# Side-chain changes in a minibinder for a PD(D/E)XK endonuclease domain

The target is a PD(D/E)XK endonuclease domain-containing protein from Candidatus Nitrosopelagicus sp.

Target sequence: MSEKENSKQITGNAGLFYASYQLAKRGWNVLPTSRNSKGPDLFIYSQDGKKMYKIQVKALSKHNHINPGKMDSWLMNDIIIICTNVYSNPEIYIGKPKQFTVNKHGWIQKDSYTKFKDNWKIIK

Starting binder: GEEIMTVEEYYKLRRARFEAAGLGPEAEEMEEEIQAIIGELLEDNPDAIERMSAILELLIFPNQ

Folding the sequences together gives this model.
């Protein structure tokens, strides 16, 4: 595995664990999936078991445009969490898959998702 | 760039563009992989991401 592939995995894990910590402290049971599985990165459920969410985490070392990736994977989730600056002061942006917009080349612009900062209210 | 569509709208338009060009799911997958690589390599350079995405489009749809 190349140094670049290892760096990508580390960044992804950093964002995944940071998002998991933030969810857990807000009272959610958090079940990570396999890193190589299709679909969600996390399944979460409430303490009474009545609510469950499928979540994809997009992690970045900086604050930049987001590639939503494969259509089937993106639309499979209930919630998208973007975690930026994972090696410094991580920031969280939360939206539903259909709330994100892209430019003509398919990139979620770095300034277009800032409105979702700390939008924890949609995870209830 | 102009941000005027949802992710879902983009997927539908992209599928239609590939079909109109006679390109199947293999070409769509390759484009997705190249876009992911562009994002990884240019993670601190949004202008470069935009430029490389524009070049990729011309390579895929050279006469459109």
């Amino acid at each position: 595995m190349s140094e670049k592939e290892n760096s990508k995995q580390i960044t992804g894990n950093a964002g995944l664990f940071y998002a998991s910590y933030q969810l857990a402290k807000r009272g959610w049971n958090v079940l990570p999936t396999s890193r190589n599985s299709k679909g969600p990165d996390l399944f979460i459920y409430s303490q009474d078991g009545k609510k469950m969410y499928k979540i994809q985490v997009k992690a970045l070392s900086k604050h930049n445009h987001i590639n939503p990736g494969k259509m089937d994977s993106w639309l499979m989730n209930d919630i998208i969490i973007i975690c930026t600056n994972v090696y410094s002061n991580p920031e969280i942006y939360i939206g539903k898959p259909k709330q994100f917009t892209v430019n003509k080349h398919g990139w979620i612009q770095k300034d277009s998702y800032t409105k979702f900062k700390d939008n924890w209210k949609i995870i209830k | 760039g102009e941000e005027i569509m949802t992710v879902e709208e983009y997927y539908k338009l992209r599928r239609a563009r590939f079909e109109a060009a006679g390109l199947g799911p293999e070409a769509e997958e390759m484009e997705e992989e190249i876009q992911a690589i562009i994002g990884e390599l240019l993670e601190d350079n949004p202008d470069a991401i935009e430029r490389m995405s524009a070049i990729l489009e011309l390579l895929i749809f050279p006469n459109q």

All structures and outcomes described here are computed, and none has been confirmed by experiment.

## Trial 1: E40V

Binder E40, in helix 2, lies against target K8 and forms a salt bridge with it. With valine here, predicted affinity is essentially unchanged, and the starting design remains the incumbent, the best so far. Valine still touches K8, suggesting that the charge pair is dispensable.

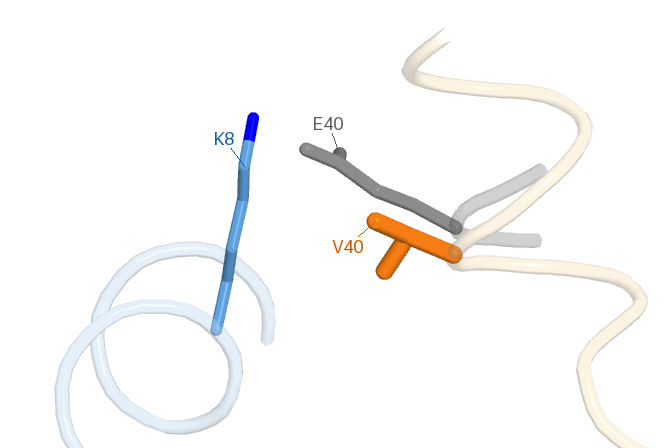
E40V beside target K8, with the old side chain gray, the new one orange and the target blue. Only one of the repeated predictions is pictured each time, with dashes for its possible hydrogen bonds; the description keeps to bonds found in a majority of the models.

## Trial 2: M5Q and E57M

The backbone of binder loop residue M5 hydrogen-bonds to that of target V102, while E57 in helix 3 hydrogen-bonds to target H105. The double change ranks lower and is dropped. The model cannot place this binder reliably, so neither new contacts nor individual blame can be assigned.

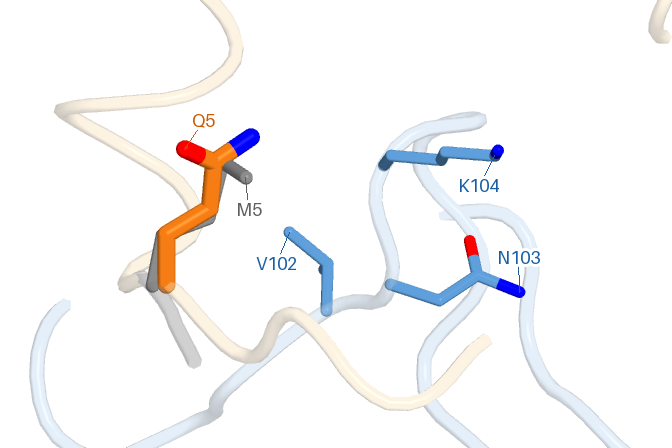
M5Q with target V102, N103 and K104.

## Trial 3: V7M

Binder V7, in helix 1, nestles among target P68, W74, F100 and I108 and shares a backbone hydrogen bond with F100. Methionine ranks about level, leaving the incumbent in place. It keeps only P68 and W74, while binder Y10 gains contact with target K104. This hydrophobic patch apparently tolerates a different fit.

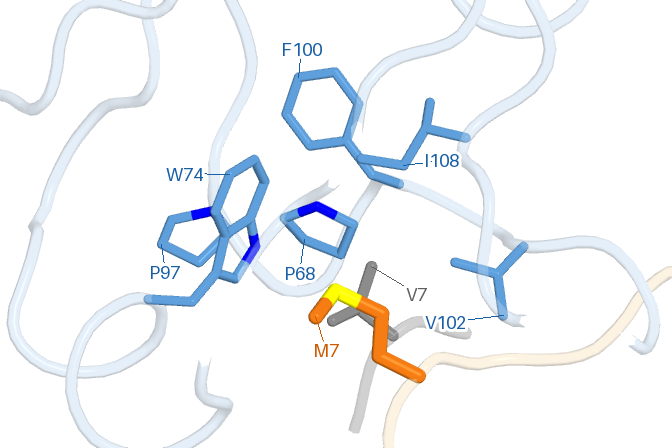
V7M among target P68, W74, F100 and I108.

## Trial 4: Q35R and E50D

Binder Q35, in helix 2, rests against target W107 and hydrogen-bonds to it and to the H105 backbone. E50, in helix 3, hydrogen-bonds to target N103 and Q109. Predicted affinity increases, and this pair is carried into a new incumbent.

R35 lies along target N67 and W107, hydrogen-bonding to N67 and the backbones of H105 and G106. D50 keeps N103, loses Q109 and touches H105, while binder E32 gains contacts with target N67 and G69. Arginine's reach and multiple donors plausibly suit these loops, although neither change is tested alone.

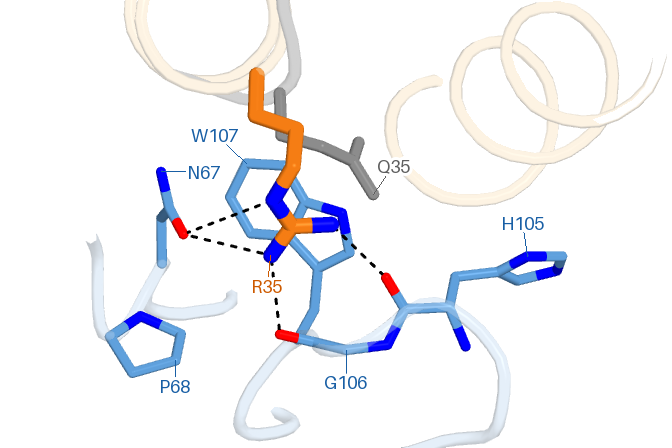
Q35R with target N67, H105, G106 and W107.

## Trial 5: P46D

Binder P46, in helix 3, touches target N64, H65 and K110. Aspartate makes no appreciable difference to the ranking and is not kept. It retains H65 and forms a salt bridge with K110, and binder D44 gains one with target K62. The loss of binder L42's backbone hydrogen bond to target N64 may offset these gains.

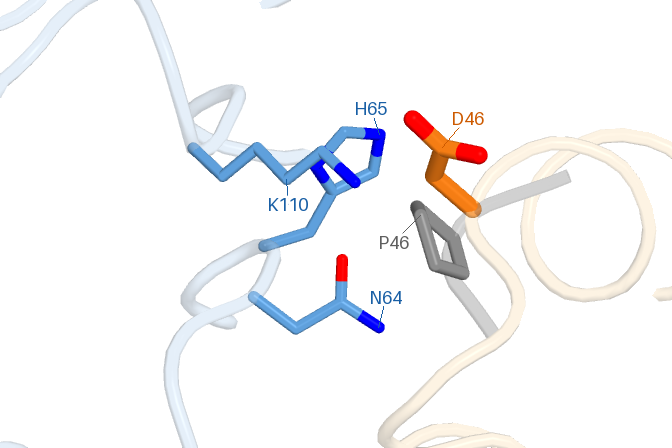
P46D with target N64, H65 and K110.

## Trial 6: E8Y

In the incumbent, binder E8 of helix 1 only grazes target K98. Predicted affinity holds steady with tyrosine, so glutamate stays. The ring settles against target L75, and binder Y11 adds hydrogen bonds to the backbones of target P68 and K70, yet these additions bring no evident benefit.

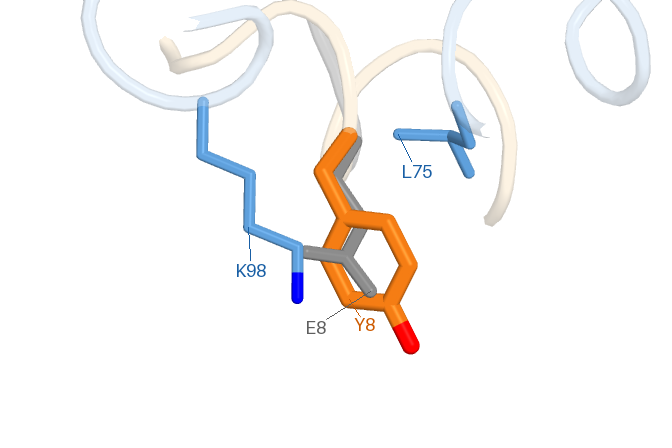
E8Y near target L75 and K98.

## Trial 7: I49L

Binder I49, in helix 3, sits against target H65 and W107. The leucine variant ranks about the same and is set aside. It touches the same rings, as might be expected of a similarly sized, branched hydrophobic residue, though binder I38 loses contact with W107.

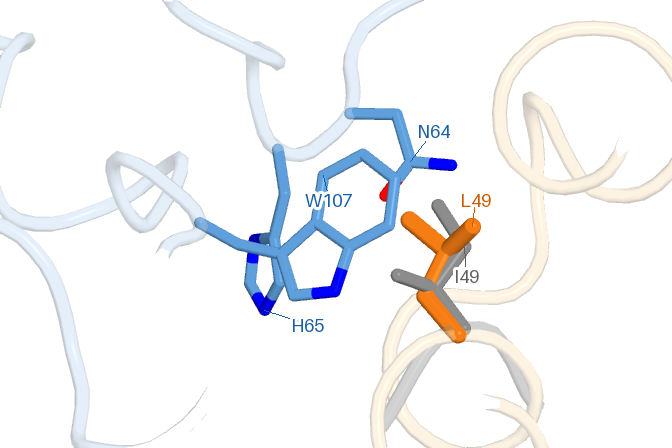
I49L with target H65 and W107.

## Trial 8: E40D

Binder E40 still pairs with target K8. Shortening it to aspartate leaves predicted affinity much as it was, and the incumbent stands. Both the contact and the salt bridge survive. Taken with E40V, this suggests little preference for length or charge here.

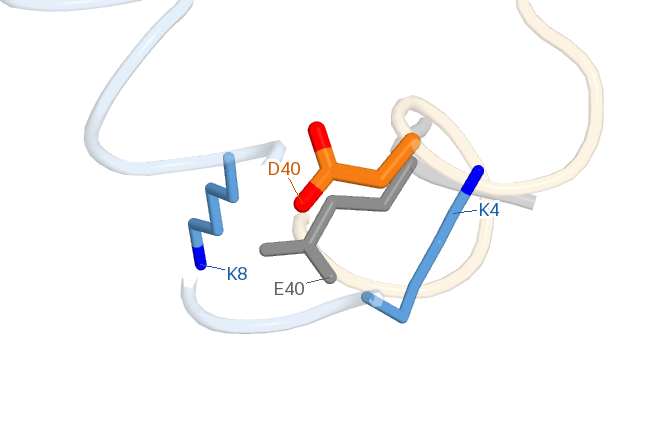
E40D near target K4 and K8.

## Trial 9: E8S and R35I

Binder E8 brushes target K98, whereas R35 links target N67, H105, G106 and W107. Predicted affinity decreases, and both changes are discarded. S8 makes only marginal contact, and I35 keeps just W107. Binder E32 also loses target N67 and G69, and I38 loses W107. Isoleucine's inability to form side-chain hydrogen bonds is the likelier cause, but serine may contribute.

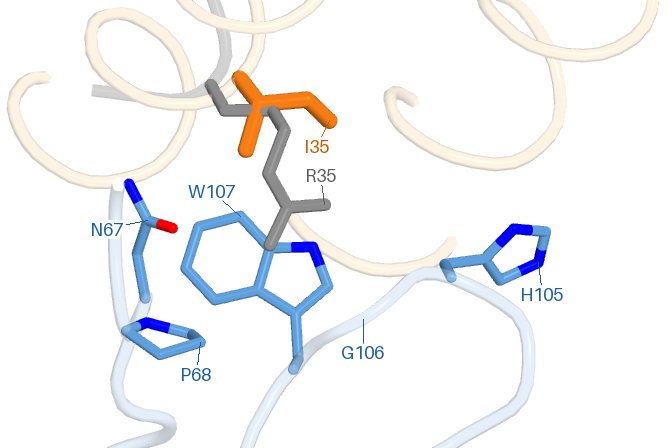
R35I with target N67, H105, G106 and W107.

## Trial 10: Y10F and A36V

Binder Y10, in helix 1, lies against target V102, H105 and G106, while A36 in helix 2 scarcely reaches target K8 and N67. The variant ranks higher and becomes the incumbent. F10 keeps the same partners without the hydroxyl, and V36 merely skims N67. The contacts do not explain the gain, and neither change can be credited alone.

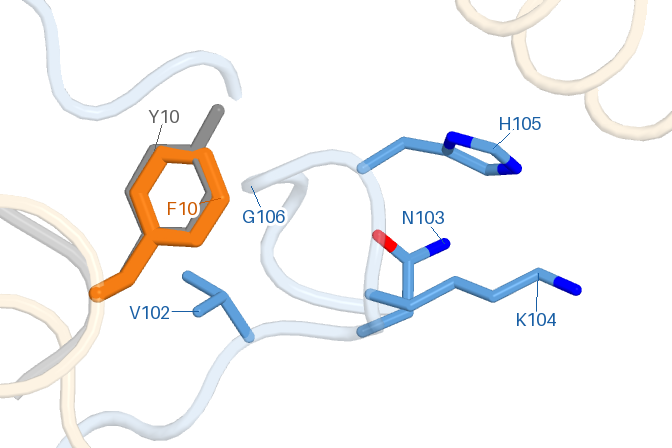
Y10F with target V102, H105 and G106.

## Trial 11: P46D and I49M

Binder P46 now touches target H65 and K110, and I49 touches H65 and W107. Changing both lowers predicted affinity, so neither is adopted. D46 hydrogen-bonds to H65 and pairs with K110, while M49 keeps isoleucine's partners. Elsewhere, binder R35 no longer lies against target N67, and hydrogen bonds from binder L42 to target N64 and from binder E57 to target H105 disappear. Because P46D was neutral in an earlier incumbent, suspicion falls on methionine.

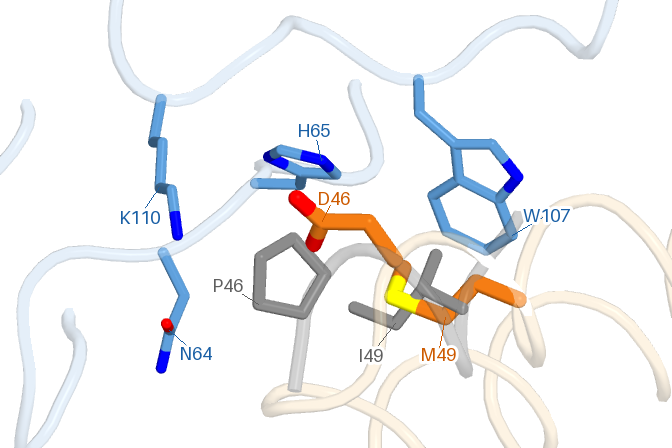
P46D and I49M with target N64, H65, W107 and K110.

## Trial 12: V7T

Binder V7 occupies the patch formed by target P68, W74, F100 and I108. Threonine, similar in shape but polar, ranks roughly equal and is not retained. It loses P68 and I108 but hydrogen-bonds to W74 and the backbone of target P97, which may compensate.

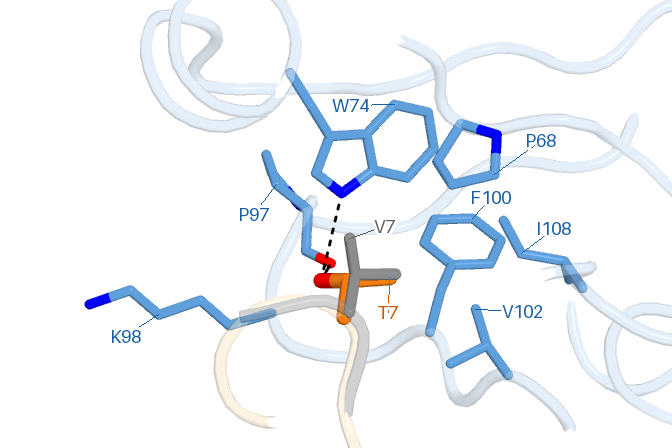
V7T with target P68, W74, P97, F100 and I108.

## Trial 13: L41E

Binder L41, in helix 2, has no stable contact with the target. Glutamate increases predicted affinity and joins the incumbent. It forms a salt bridge with target K4, so the gain probably comes from replacing an idle hydrophobic side chain with a complementary charge.

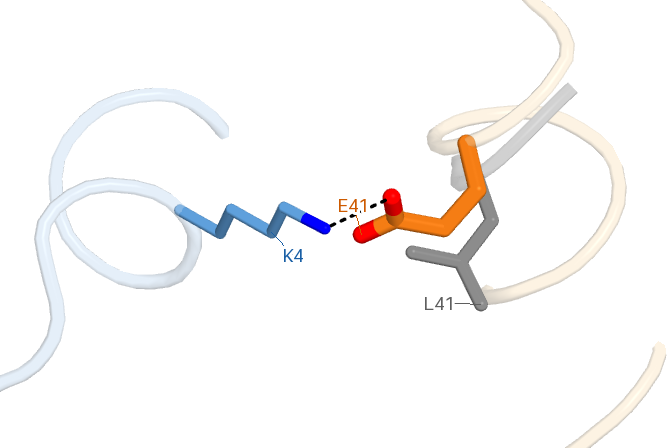
L41E beside target K4.

## Trial 14: D44G

Binder D44, in the loop between helices 2 and 3, rests against target K62. The glycine variant ranks lower and is rejected. G44 has only faint contact with target K62 and N64, and binder Y11 loses target P68. Removing the side chain may both weaken the K62 contact and loosen the loop.

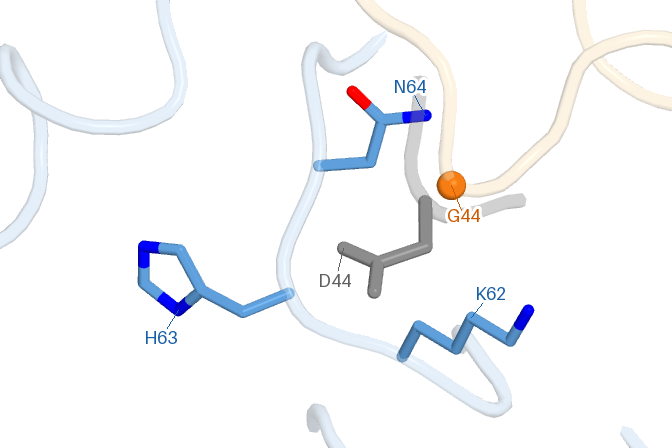
D44G with target K62, H63 and N64.

## Trial 15: I4L and I49M

Binder loop residue I4 touches target T101, and I49 lies against target H65 and W107. Predicted affinity decreases, so the incumbent is unchanged. L4 adds target N103 and M49 keeps both rings, but binder R35 again ceases to lie against target N67. The recurrence points to methionine, without excluding an effect of leucine.

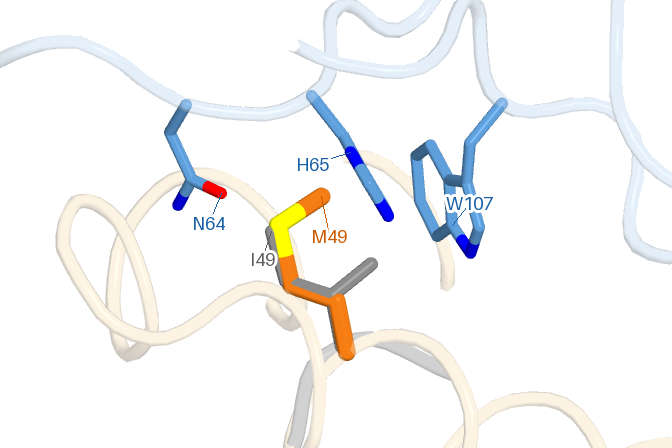
I49M with target N64, H65 and W107.

## Trial 16: D44G and I49M

Binder D44 contacts target K62, and I49 contacts target H65 and W107. Together the changes rank far lower, and they are discarded. M49 keeps its partners and the G44 backbone hydrogen-bonds to target N64, but binder L42 and E43 lose their backbone bonds to N64. Binder R35 once more stops resting against target N67. The drop exceeds that of D44G alone, suggesting that the longer, more flexible methionine adds its own penalty.

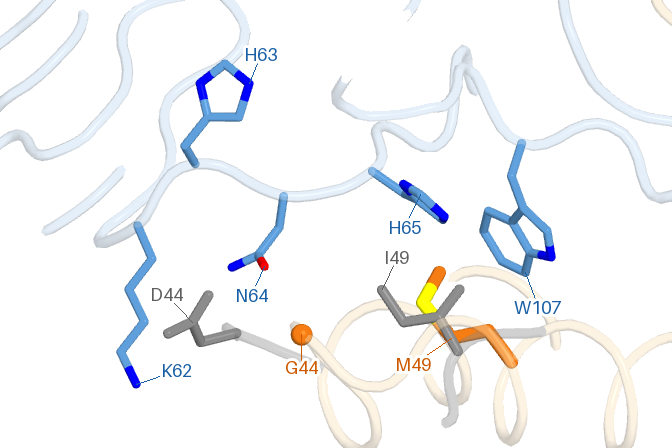
D44G and I49M with target K62, N64, H65 and W107.

## The resulting design

The best design is the incumbent from trial 13, carrying Y10F, Q35R, A36V, L41E and E50D. It ranks far higher than the starting binder, and its interface is predicted with confidence.

Final binder: GEEIMTVEEFYKLRRARFEAAGLGPEAEEMEEEIRVIIGEELEDNPDAIDRMSAILELLIFPNQ

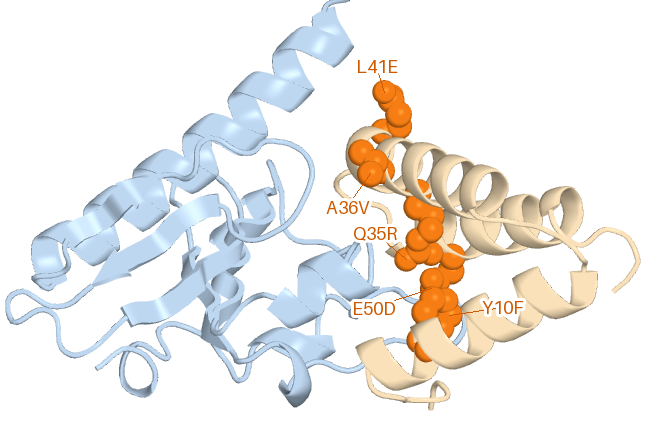
The final complex, with the target pale blue, the binder pale orange and side chains that differ from the start as orange spheres.

## What the target wants from a binder

The predictions favor a binder that surrounds the target loop from V102 to W107. At binder position 35 they favor arginine, whose long donor side chain links that loop to target N67. Phenylalanine at 10 and aspartate at 50 flank target H105, although each arrived alongside another change. Binder S53 and E57 supply hydrogen bonds to target W107 and H105, respectively, and the M5 backbone pairs with target V102.

Against target H65 and W107, binder position 49 appears to prefer isoleucine or leucine. The predictions also favor glutamate at 41, facing target K4, and keeping aspartate at 44, beside target K62. Binder position 7 covers target W74 but accepts valine, methionine or threonine, and positions 8, 40 and 46 tolerate the single changes tried.

The choices to avoid are glycine at 44 and methionine at 49, especially together. Isoleucine at 35 and the M5Q and E57M pair are also disfavored, on evidence from combined changes only. An added salt bridge does not by itself assure higher predicted affinity, as P46D shows.